# Shaping a minibinder for a Sel1 repeat protein

The surface our binder covers is a broad stretch of helices and connecting loops, where aromatic and small nonpolar side chains lie among charged ones. It belongs to a Sel1 repeat family protein from Actinomycetes.

Target sequence: MPTRVMPRQERIDGFLSSGRSAAQAGDWAAASLAWIEAAKLGSVEGANLVSRVAAPQLKRSADAGDVEAQAALAGIVMDYYDESALPRAVQYATQAAASGNAHAQRTLGFMYERGLGVEQNLQRAVELWRQASHGGDGYAAFNLAGLHIRGDVPLANEDECLQLLTVAARRGVLEAGAVLGDRLGAVDRDEEALTWILWAAERGYVDAMFAAGCWYRDGIGTLRNEVQAMRWYFTMLDHGSGDGVHEAIQLAKAGMTDEQIREAARLAGREADGEVTIQTLDALRHP

Starting minibinder, 90 residues: MFDRERLAEASQDPERFARFMRELRRRLFRENGNYFDNIDEAGPAGFAQAALYEYLYDLLDESRGDPELQALAYRLLRLLREYEKEHFQF

Here is the predicted structure of the unmutated complex.
């Protein structure tokens, strides 16, 4: 039953609604976070709600000492306002981080990692992200793993990296699930790896959809299944990626029946692409 | 706001795309009055990524019979996702 990924617009509408509900309850920090998620999916309405509605309310609360408002506003100032406001973003993030707010600790860590409003300092970023991760922030855990993976700041060992990625994924960071799957596959834990890849793909993370497609195609962590492979390649189209198109065509040419192609397209909710693929194969056979 | 010739040029490599995004952000900032000192008077969103995502997804829907426009839209969406990874904490 949960074989079809929720469409992007449905996810946007959910975040807009969630933000409106939080705003009605007077929770402008929660409202802004929901509307930012809508904006990240491409909602101009969400972005306007952040800048026109949430931010003025948050500024009043943040200036009055509200820690959650300070944390939310720091990120908004970085993204939505002129760079001359970066010192105010640092001030808000520093105040909220000092009070133990994990989101603010993550934001301040990002500012130190990038040198935004402060002199760049990777050691300080690591300290803040460790605090944020202990406080429940999944993106901070993911950022720490990322420093190790890129070779910028090594962790103690690979097991620590896997633990941080697992923590991040369990806290909802989809990219962490995909990265965790890749690294588990590299140490021959293929079934576990595929579980995390599918977890991220089912939640809309497009790079995980490509990985899922390839792993079903090749029988990694699962029995080979061309219908599922093609289903994931087709699903990518709704998530802003055409990278699966070539792979879907090659898979169809390698021996899929019309019935299998139609089933894959149905599972992806892209029946028209299934018919185009069949027509393309027919043209190749009958030039 | 979005000129297909400018988008095609921006799509040629990540450096051109990053320059396009900086210019778009600067333009939205100036045109919309998104200064922190004017927060109560702030205009529409200065979040350039949302505006471009909305345009590109609309372009994908409108260009279903045009493989070149489809390819352009997907290429720009990829560049935008990579740009976000470098410039946002999430």
């Amino acid at each position: 039953m949960p074989t079809r990924v929720m469409p992007r617009q449905e996810r946007i509408d959910g975040f807009l609604s969630s933000g409106r509900s939080a705003a009605q309850a007077g929770d402008w920090a929660a409202a802004s976070l929901a509307w930012i998620e809508a904006a990240k999916l491409g909602s101009v309405e969400g972005a306007n709600l952040v800048s026109r509605v949430a931010a003025p309310q948050l500024k009043r609360s943040a200036d009055a000492g509200d820690v959650e408002a300070q944390a939310a506003l720091a990120g908004i100032v970085m993204d939505y306002y002129d760079e001359s406001a970066l010192p105010r973003a640092v001030q808000y993030a520093t105040q909220a981080a000092a009070s133990g707010n994990a989101h603010a600790q993550r934001t301040l860590g990002f500012m130190y990692e990038r040198g935004l409003g402060v002199e760049q300092n990777l050691q300080r970023a690591v300290e803040l992200w460790r605090q944020a991760s202990h406080g429940g922030d999944g993106y901070a855990a993911f950022n720490l793993a990322g420093l190790h993976i890129r070779g910028d700041v090594p962790l103690a060992n690979e097991d620590e990296c896997l633990q941080l990625l697992t923590v991040a994924a369990r806290r909802g960071v989809l990219e962490a699930g995909a990265v965790l799957g890749d690294r588990l596959g590299a140490v021959d834990r293929d079934e576990e790896a595929l579980t995390w890849i599918l977890w991220a793909a089912e939640r809309g993370y497009v790079d995980a959809m490509f990985a899922a497609g390839c792993w079903y195609r090749d029988g990694i962590g699962t029995l080979r299944n061309e219908v599922q492979a093609m289903r994931w390649y087709f699903t990518m189209l709704d998530h802003g990626s055409g990278d699966g198109v070539h792979e879907a065509i090659q898979l169809a040419k390698a021996g899929m029946t019309d019935e299998q192609i139609r089933e894959a397209a149905r599972l992806a909710g892209r029946e028209a692409d299934g018919e185009v693929t069949i027509q393309t194969l027919d043209a190749l056979r009958h030039p | 706001m979005f000129d297909r010739e400018r988008l095609a040029e921006a799509s040629q490599d990540p450096e051109r795309f990053a320059r396009f995004m900086r210019e778009l952000r600067r333009r939205l900032f100036r045109e919309n009055g998104n200064y922190f000192d004017n927060i109560d008077e702030a205009g529409p969103a200065g979040f350039a990524q949302a505006a471009l995502y909305e345009y590109l997804y609309d372009l994908l829907d409108e260009s279903r019979g045009d493989p070149e426009l489809q390819a352009l839209a997907y290429r720009l969406l990829r560049l935008l996702r990579e740009y976000e990874k470098e410039h946002f904490q999430f």

Every structure and outcome here is computed, not measured. Each trial alters the best design so far, the incumbent, and is judged against it.

## 1. F90I

Binder Phe90, the last residue, rests against target Lys40 and Tyr139. True or false: F90I would cost some predicted binding. False; modelled binding is about the same, and the incumbent stays. Ile90 lies against target Gly75, Asp79 and Tyr80, with a backbone hydrogen bond to Asp79, apparently an even trade.

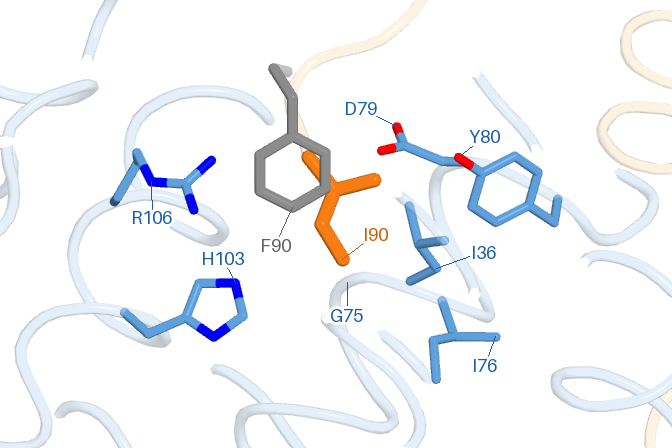
F90I near target Gly75, Asp79 and Tyr80, with the old binder overlaid on the new pose, the old side chain gray, the new orange and target residues blue. These views use one predicted model apiece and draw its polar contacts as dashes; the description keeps to bonds found in a majority of the models.

## 2. F47N and F90H

Binder Phe47, in a loop, touches target Ala47 and Tyr80, while Phe90 meets target Lys40 and Tyr139. Is the interaction likely to be reinforced by F47N with F90H? Yes, it is predicted to strengthen, and both carry forward.

Asn47 keeps target Tyr80, and the His90 backbone bonds to target Arg106, although binder Arg25 loses its bond to target Asp79. Polar residues may suit these surroundings, but neither change can take the credit alone.

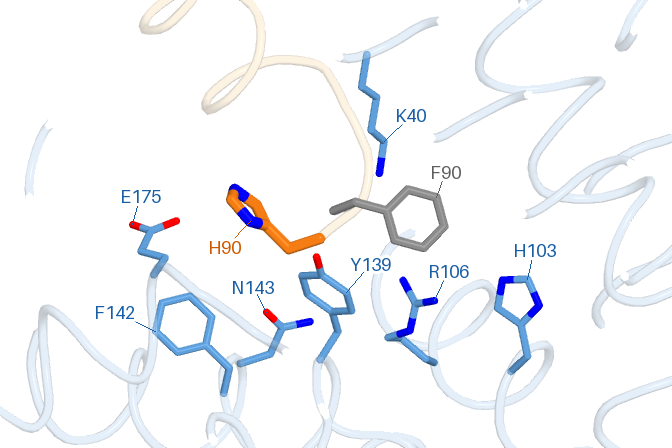
F90H with target Lys40, Arg106 and Tyr139.

## 3. A51V

Binder Ala51, in helix 3, only grazes target Val44. Is A51V likely to harm binding? No, the prediction is a benefit, and Val51 joins the incumbent.

Valine also just grazes Val44, so direct contact does not explain the gain. The binder may settle differently: its Ala45 now meets target Ala47 and Tyr80, and its Tyr57 reaches target His239.

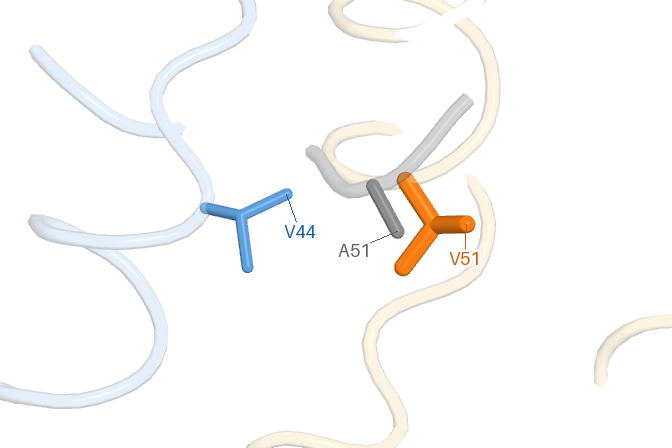
A51V beside target Val44.

## 4. A50P and F88S

Binder Ala50, in helix 3, touches target Ala39, and Phe88, in the tail, nestles among target residues including Phe110, Trp129 and Leu147. True or false: A50P with F88S would weaken predicted binding. False; it holds, and the incumbent stays.

Pro50 adds target Val44 and Ala47, while Ser88 has no steady partner. Gain and loss may cancel, or both may matter little.

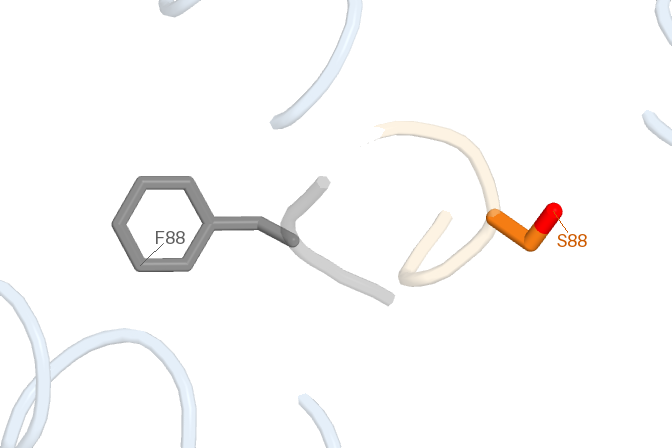
F88S, with the old binder overlaid and no target residue near enough to draw.

## 5. R25K and E54L

Binder Arg25, in helix 2, hydrogen-bonds to the backbone of target Met78 and Tyr81. Glu54, in helix 3, touches target Val44 and bonds to its backbone. Are R25K and E54L likely to reinforce the interaction? No, they are predicted to undermine it severely, and neither is kept.

Lys25 bonds only to Met78, and Leu54 touches Val44 with a side chain unable to hydrogen-bond. Either missing bond could contribute.

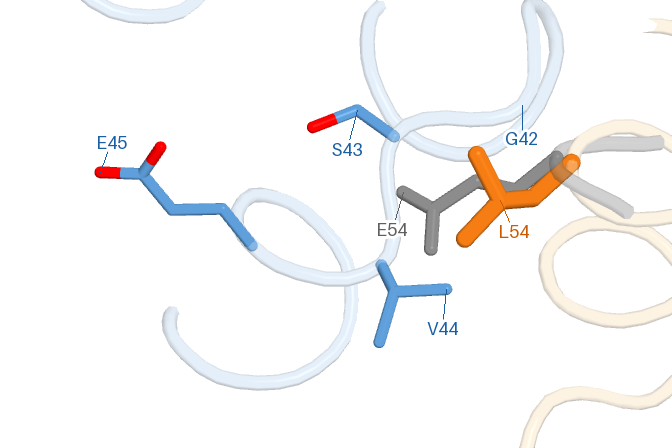
E54L with target Gly42, Ser43 and Val44.

## 6. I39R and Y74W

Binder Ile39, in a loop, sits against target Ala55, Pro56, Lys59 and Tyr81. Tyr74, in helix 4, covers target Leu237 and Gly240 through Gly242. Is I39R with Y74W likely to be harmful? Yes, computed binding falls sharply, and both are dropped.

Trp74 keeps the same partners, whereas Arg39 holds none steadily. Suspicion falls on placing a positive charge near target Lys59, though tryptophan's bulk may also hurt.

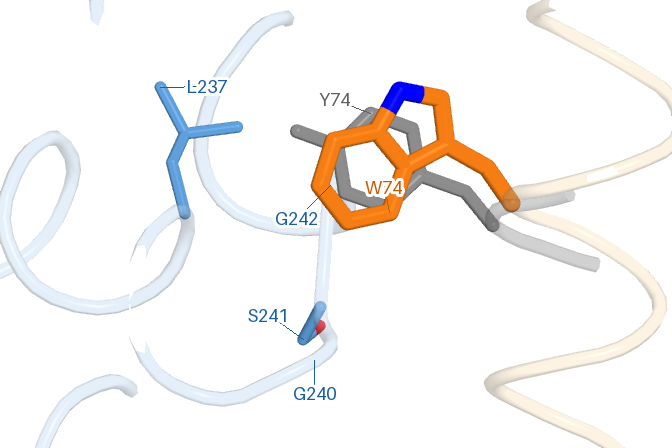
Y74W with target Leu237, Gly240, Ser241 and Gly242.

## 7. F88S

Binder Phe88 still lies by target Phe110, Trp129 and Leu147. True or false: F88S alone would sacrifice predicted binding. False; it is retained, and the incumbent stands.

Ser88 scarcely reaches Phe110, but binder Gln89 now contacts that ring and bonds to target Thr107. The tail seems able to compensate by rearranging.

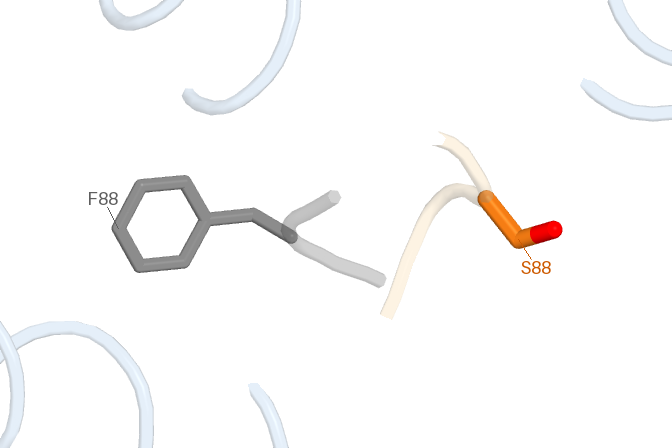
F88S, with the old binder overlaid and no target residue in drawing range.

## 8. H90Y

Binder His90 touches target Gly75, Met78 and Phe110 and bonds to Asp79, Arg106 and Thr107. Is H90Y likely to strengthen the interaction? No, the prediction leaves it much as it is, and histidine stays.

Tyr90 keeps the backbone bond to Arg106 but lies against target Tyr139, Phe142 and Glu175, suggesting that the tail has comparable resting places.

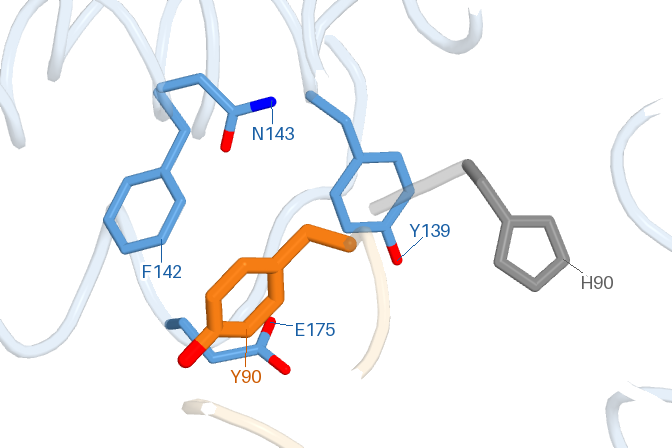
H90Y with target Tyr139, Phe142 and Glu175, the old binder overlaid.

## 9. Y57E

Binder Tyr57, in helix 3, contacts target Arg8, His239 and Gly240. Is Y57E likely to hurt binding? Yes, predicted binding weakens, so tyrosine remains.

Glu57 forms a salt bridge with Arg8 but leaves the other two. The charge pair apparently cannot replace the ring's broader packing.

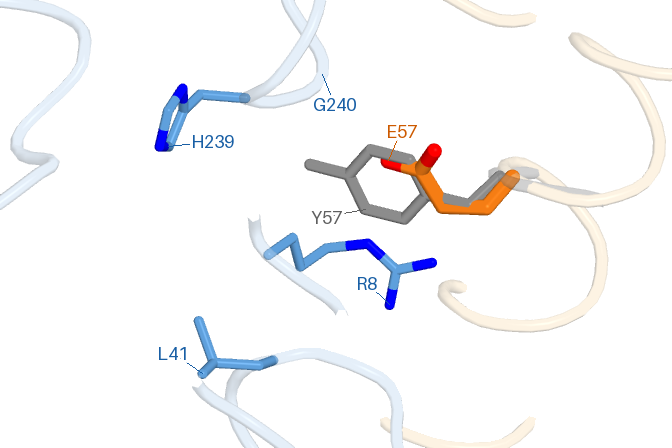
Y57E with target Arg8, His239 and Gly240.

## 10. E54F and Y74H

Binder Glu54 bonds to target Val44, and Tyr74 covers target Leu237 and the nearby glycine-rich loop. True or false: E54F with Y74H would cost predicted binding. True; the loss is large, and neither is kept.

The binder cannot be placed with confidence, so there are no reliable contacts to explain the result.

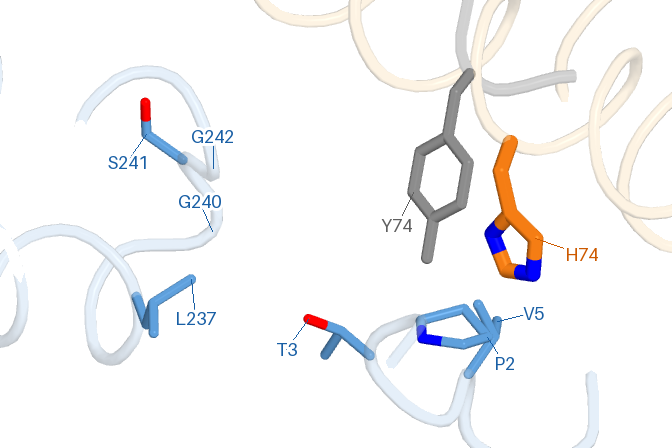
Y74H with target Leu237, Gly240, Ser241 and Gly242.

## 11. Y74D

Binder Tyr74 spans target Leu237, Gly240, Ser241 and Gly242. Is the interaction likely to be reinforced by Y74D? No, it is predicted to be much weaker, and the incumbent stands.

Asp74 keeps only Gly242, bonding to its backbone, and sits near target Asp243. Lost packing and repulsion between the two acids probably both count, since glycines leave backbone exposed for a flat ring to cover.

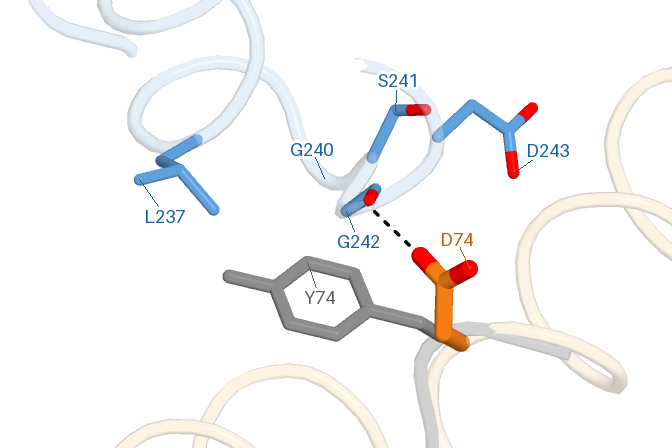
Y74D with target Leu237, Gly242 and Asp243.

## 12. V51W and Y57L

Binder Val51 brushes target Val44, while Tyr57 reaches target Arg8, His239 and Gly240. Are V51W and Y57L likely to do harm? Yes, modelled binding declines, and both are dropped.

Trp51 still only brushes Val44, and Leu57 keeps just Arg8. The echo of Y57E suggests that reaching the target's Gly240 region matters, although Trp51 may share the blame.

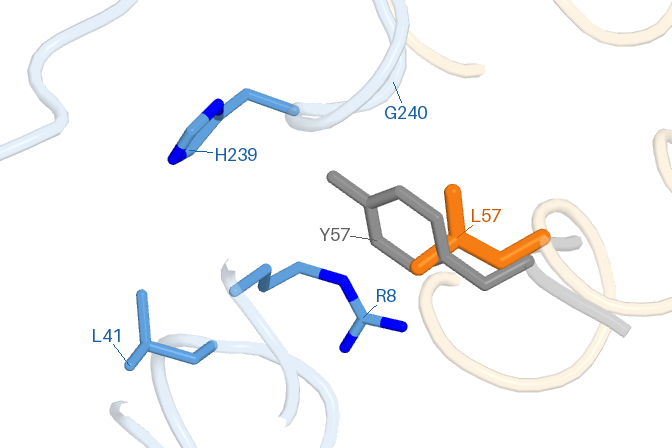
Y57L with target Arg8, Leu41, His239 and Gly240.

## 13. A50H

Binder Ala50 rests on target Ala39. True or false: A50H would give up some predicted binding. True, it does, and alanine stays.

His50 adds target Ala47 and Tyr80, but binder Tyr57 and Phe88 lose partners. Similar losses accompany neutral trials, so the contacts offer no clear explanation.

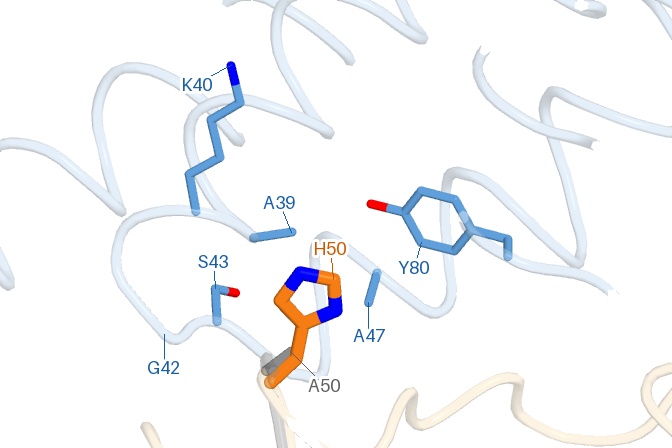
A50H with target Ala39, Ala47 and Tyr80.

## 14. F29I and Q89N

Binder Phe29, in helix 2, touches target Tyr80, Tyr81 and Asp82. Gln89, in the tail, touches target Tyr139 and bonds through its backbone to Asn143. Is F29I with Q89N likely to reinforce the interaction? Yes, predicted binding improves, and both enter the incumbent.

Ile29 keeps Tyr81 and Asp82, while Asn89 makes only glancing contacts. Binder Arg26 gains a salt bridge to target Glu83, and binder Asn34 bonds to the backbone of target Tyr80. Smaller side chains may let other residues engage, though the two effects cannot be separated.

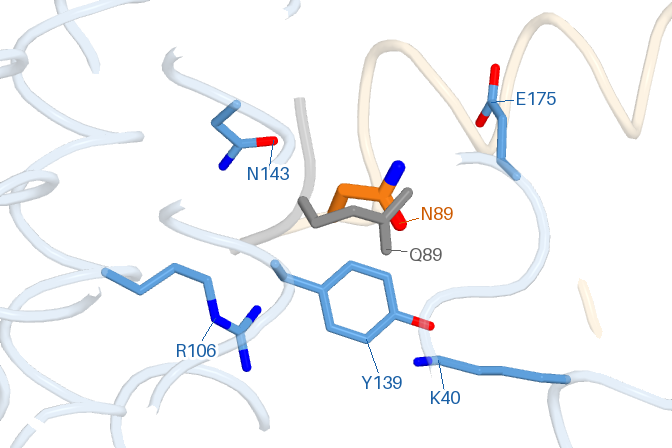
Q89N with target Arg106, Tyr139, Asn143 and Glu175.

## 15. Y35S and P44E

Binder loop residue Tyr35 leans on target Asp82, while Pro44 skims target Asn48, Ser51 and Arg52. Is Y35S with P44E likely to be harmful? Yes, binding is predicted to suffer, and neither is kept.

Ser35 leaves Asp82 and only grazes target Tyr81, binder Phe36 loses its backbone bond to Asp82, and Glu44 forms no salt bridge with Arg52. Losing either the aromatic ring or proline's stiffness could loosen the loop.

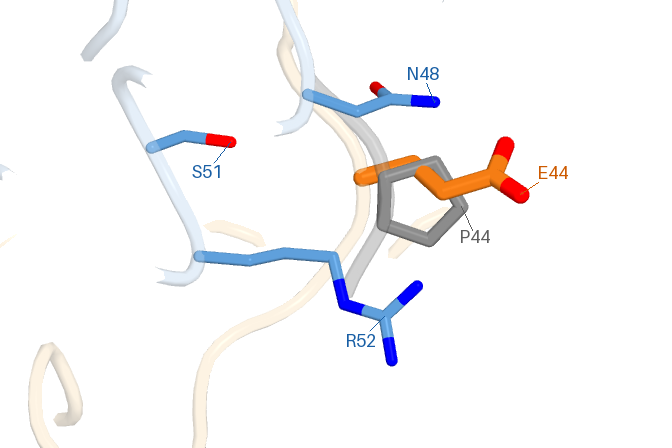
P44E with target Asn48, Ser51 and Arg52.

## 16. D40S and F88Y

Binder Asp40, in a loop, forms a salt bridge with target Arg60, and Phe88 now rests on target Asp79. True or false: D40S with F88Y would reduce predicted binding. False; it is about level, and the incumbent stays.

Ser40 loses the bridge, Tyr88 keeps Asp79, and binder His90 loses its bond to that aspartate. The bridge may be worth little, as is common where water competes for the charges.

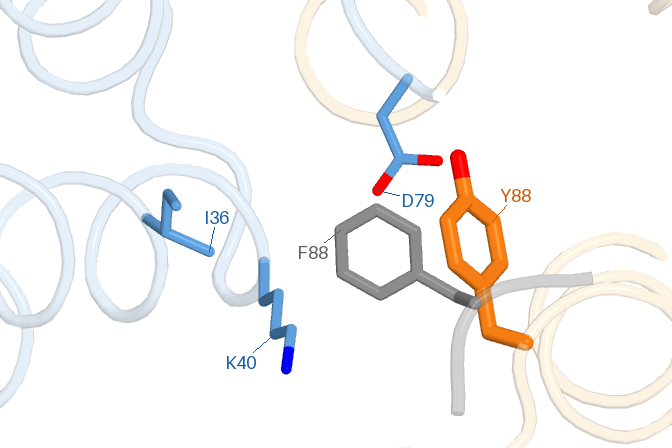
F88Y with target Ile36, Lys40 and Asp79.

## What this target wants

The best design comes from trial 14 and carries F29I, F47N, A51V, Q89N and F90H. It ranks far above the start, with a confidently predicted interface.

Final sequence: MFDRERLAEASQDPERFARFMRELRRRLIRENGNYFDNIDEAGPAGNAQAVLYEYLYDLLDESRGDPELQALAYRLLRLLREYEKEHFNH

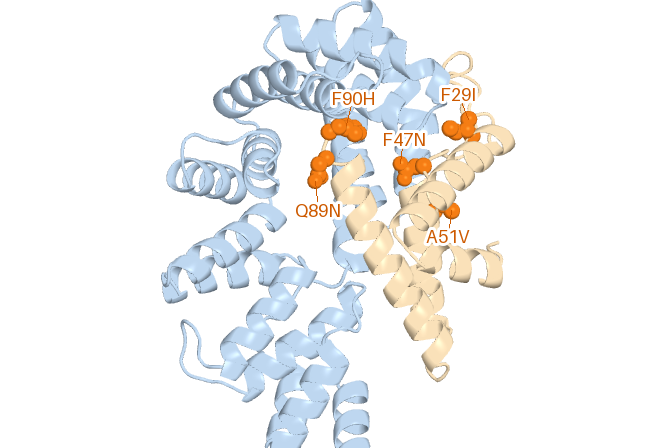
The final complex, with the target pale blue, the binder pale orange and side chains that differ from the start as orange spheres.

The predictions most clearly favor tyrosines at binder positions 57 and 74, against the target's loop around Gly240, and disfavor an acid at either. They prefer valine to alanine at 51, and alanine to histidine at 50.

Paired changes give less certain support for hydrogen-bonding Arg25 and Glu54, nonpolar Ile39, and Tyr35 and Pro44 in the binder's loop, along with the smaller Ile29 and Asn47 near target Tyr80 and Tyr81. Binder Phe36 packs extensively but is untested, while tail positions 88 and 90 tolerate varied side chains. Overall, the predictions favor preserving ring packing and hydrogen bonds to the target's backbone, and avoiding added bulk or charge that displaces them.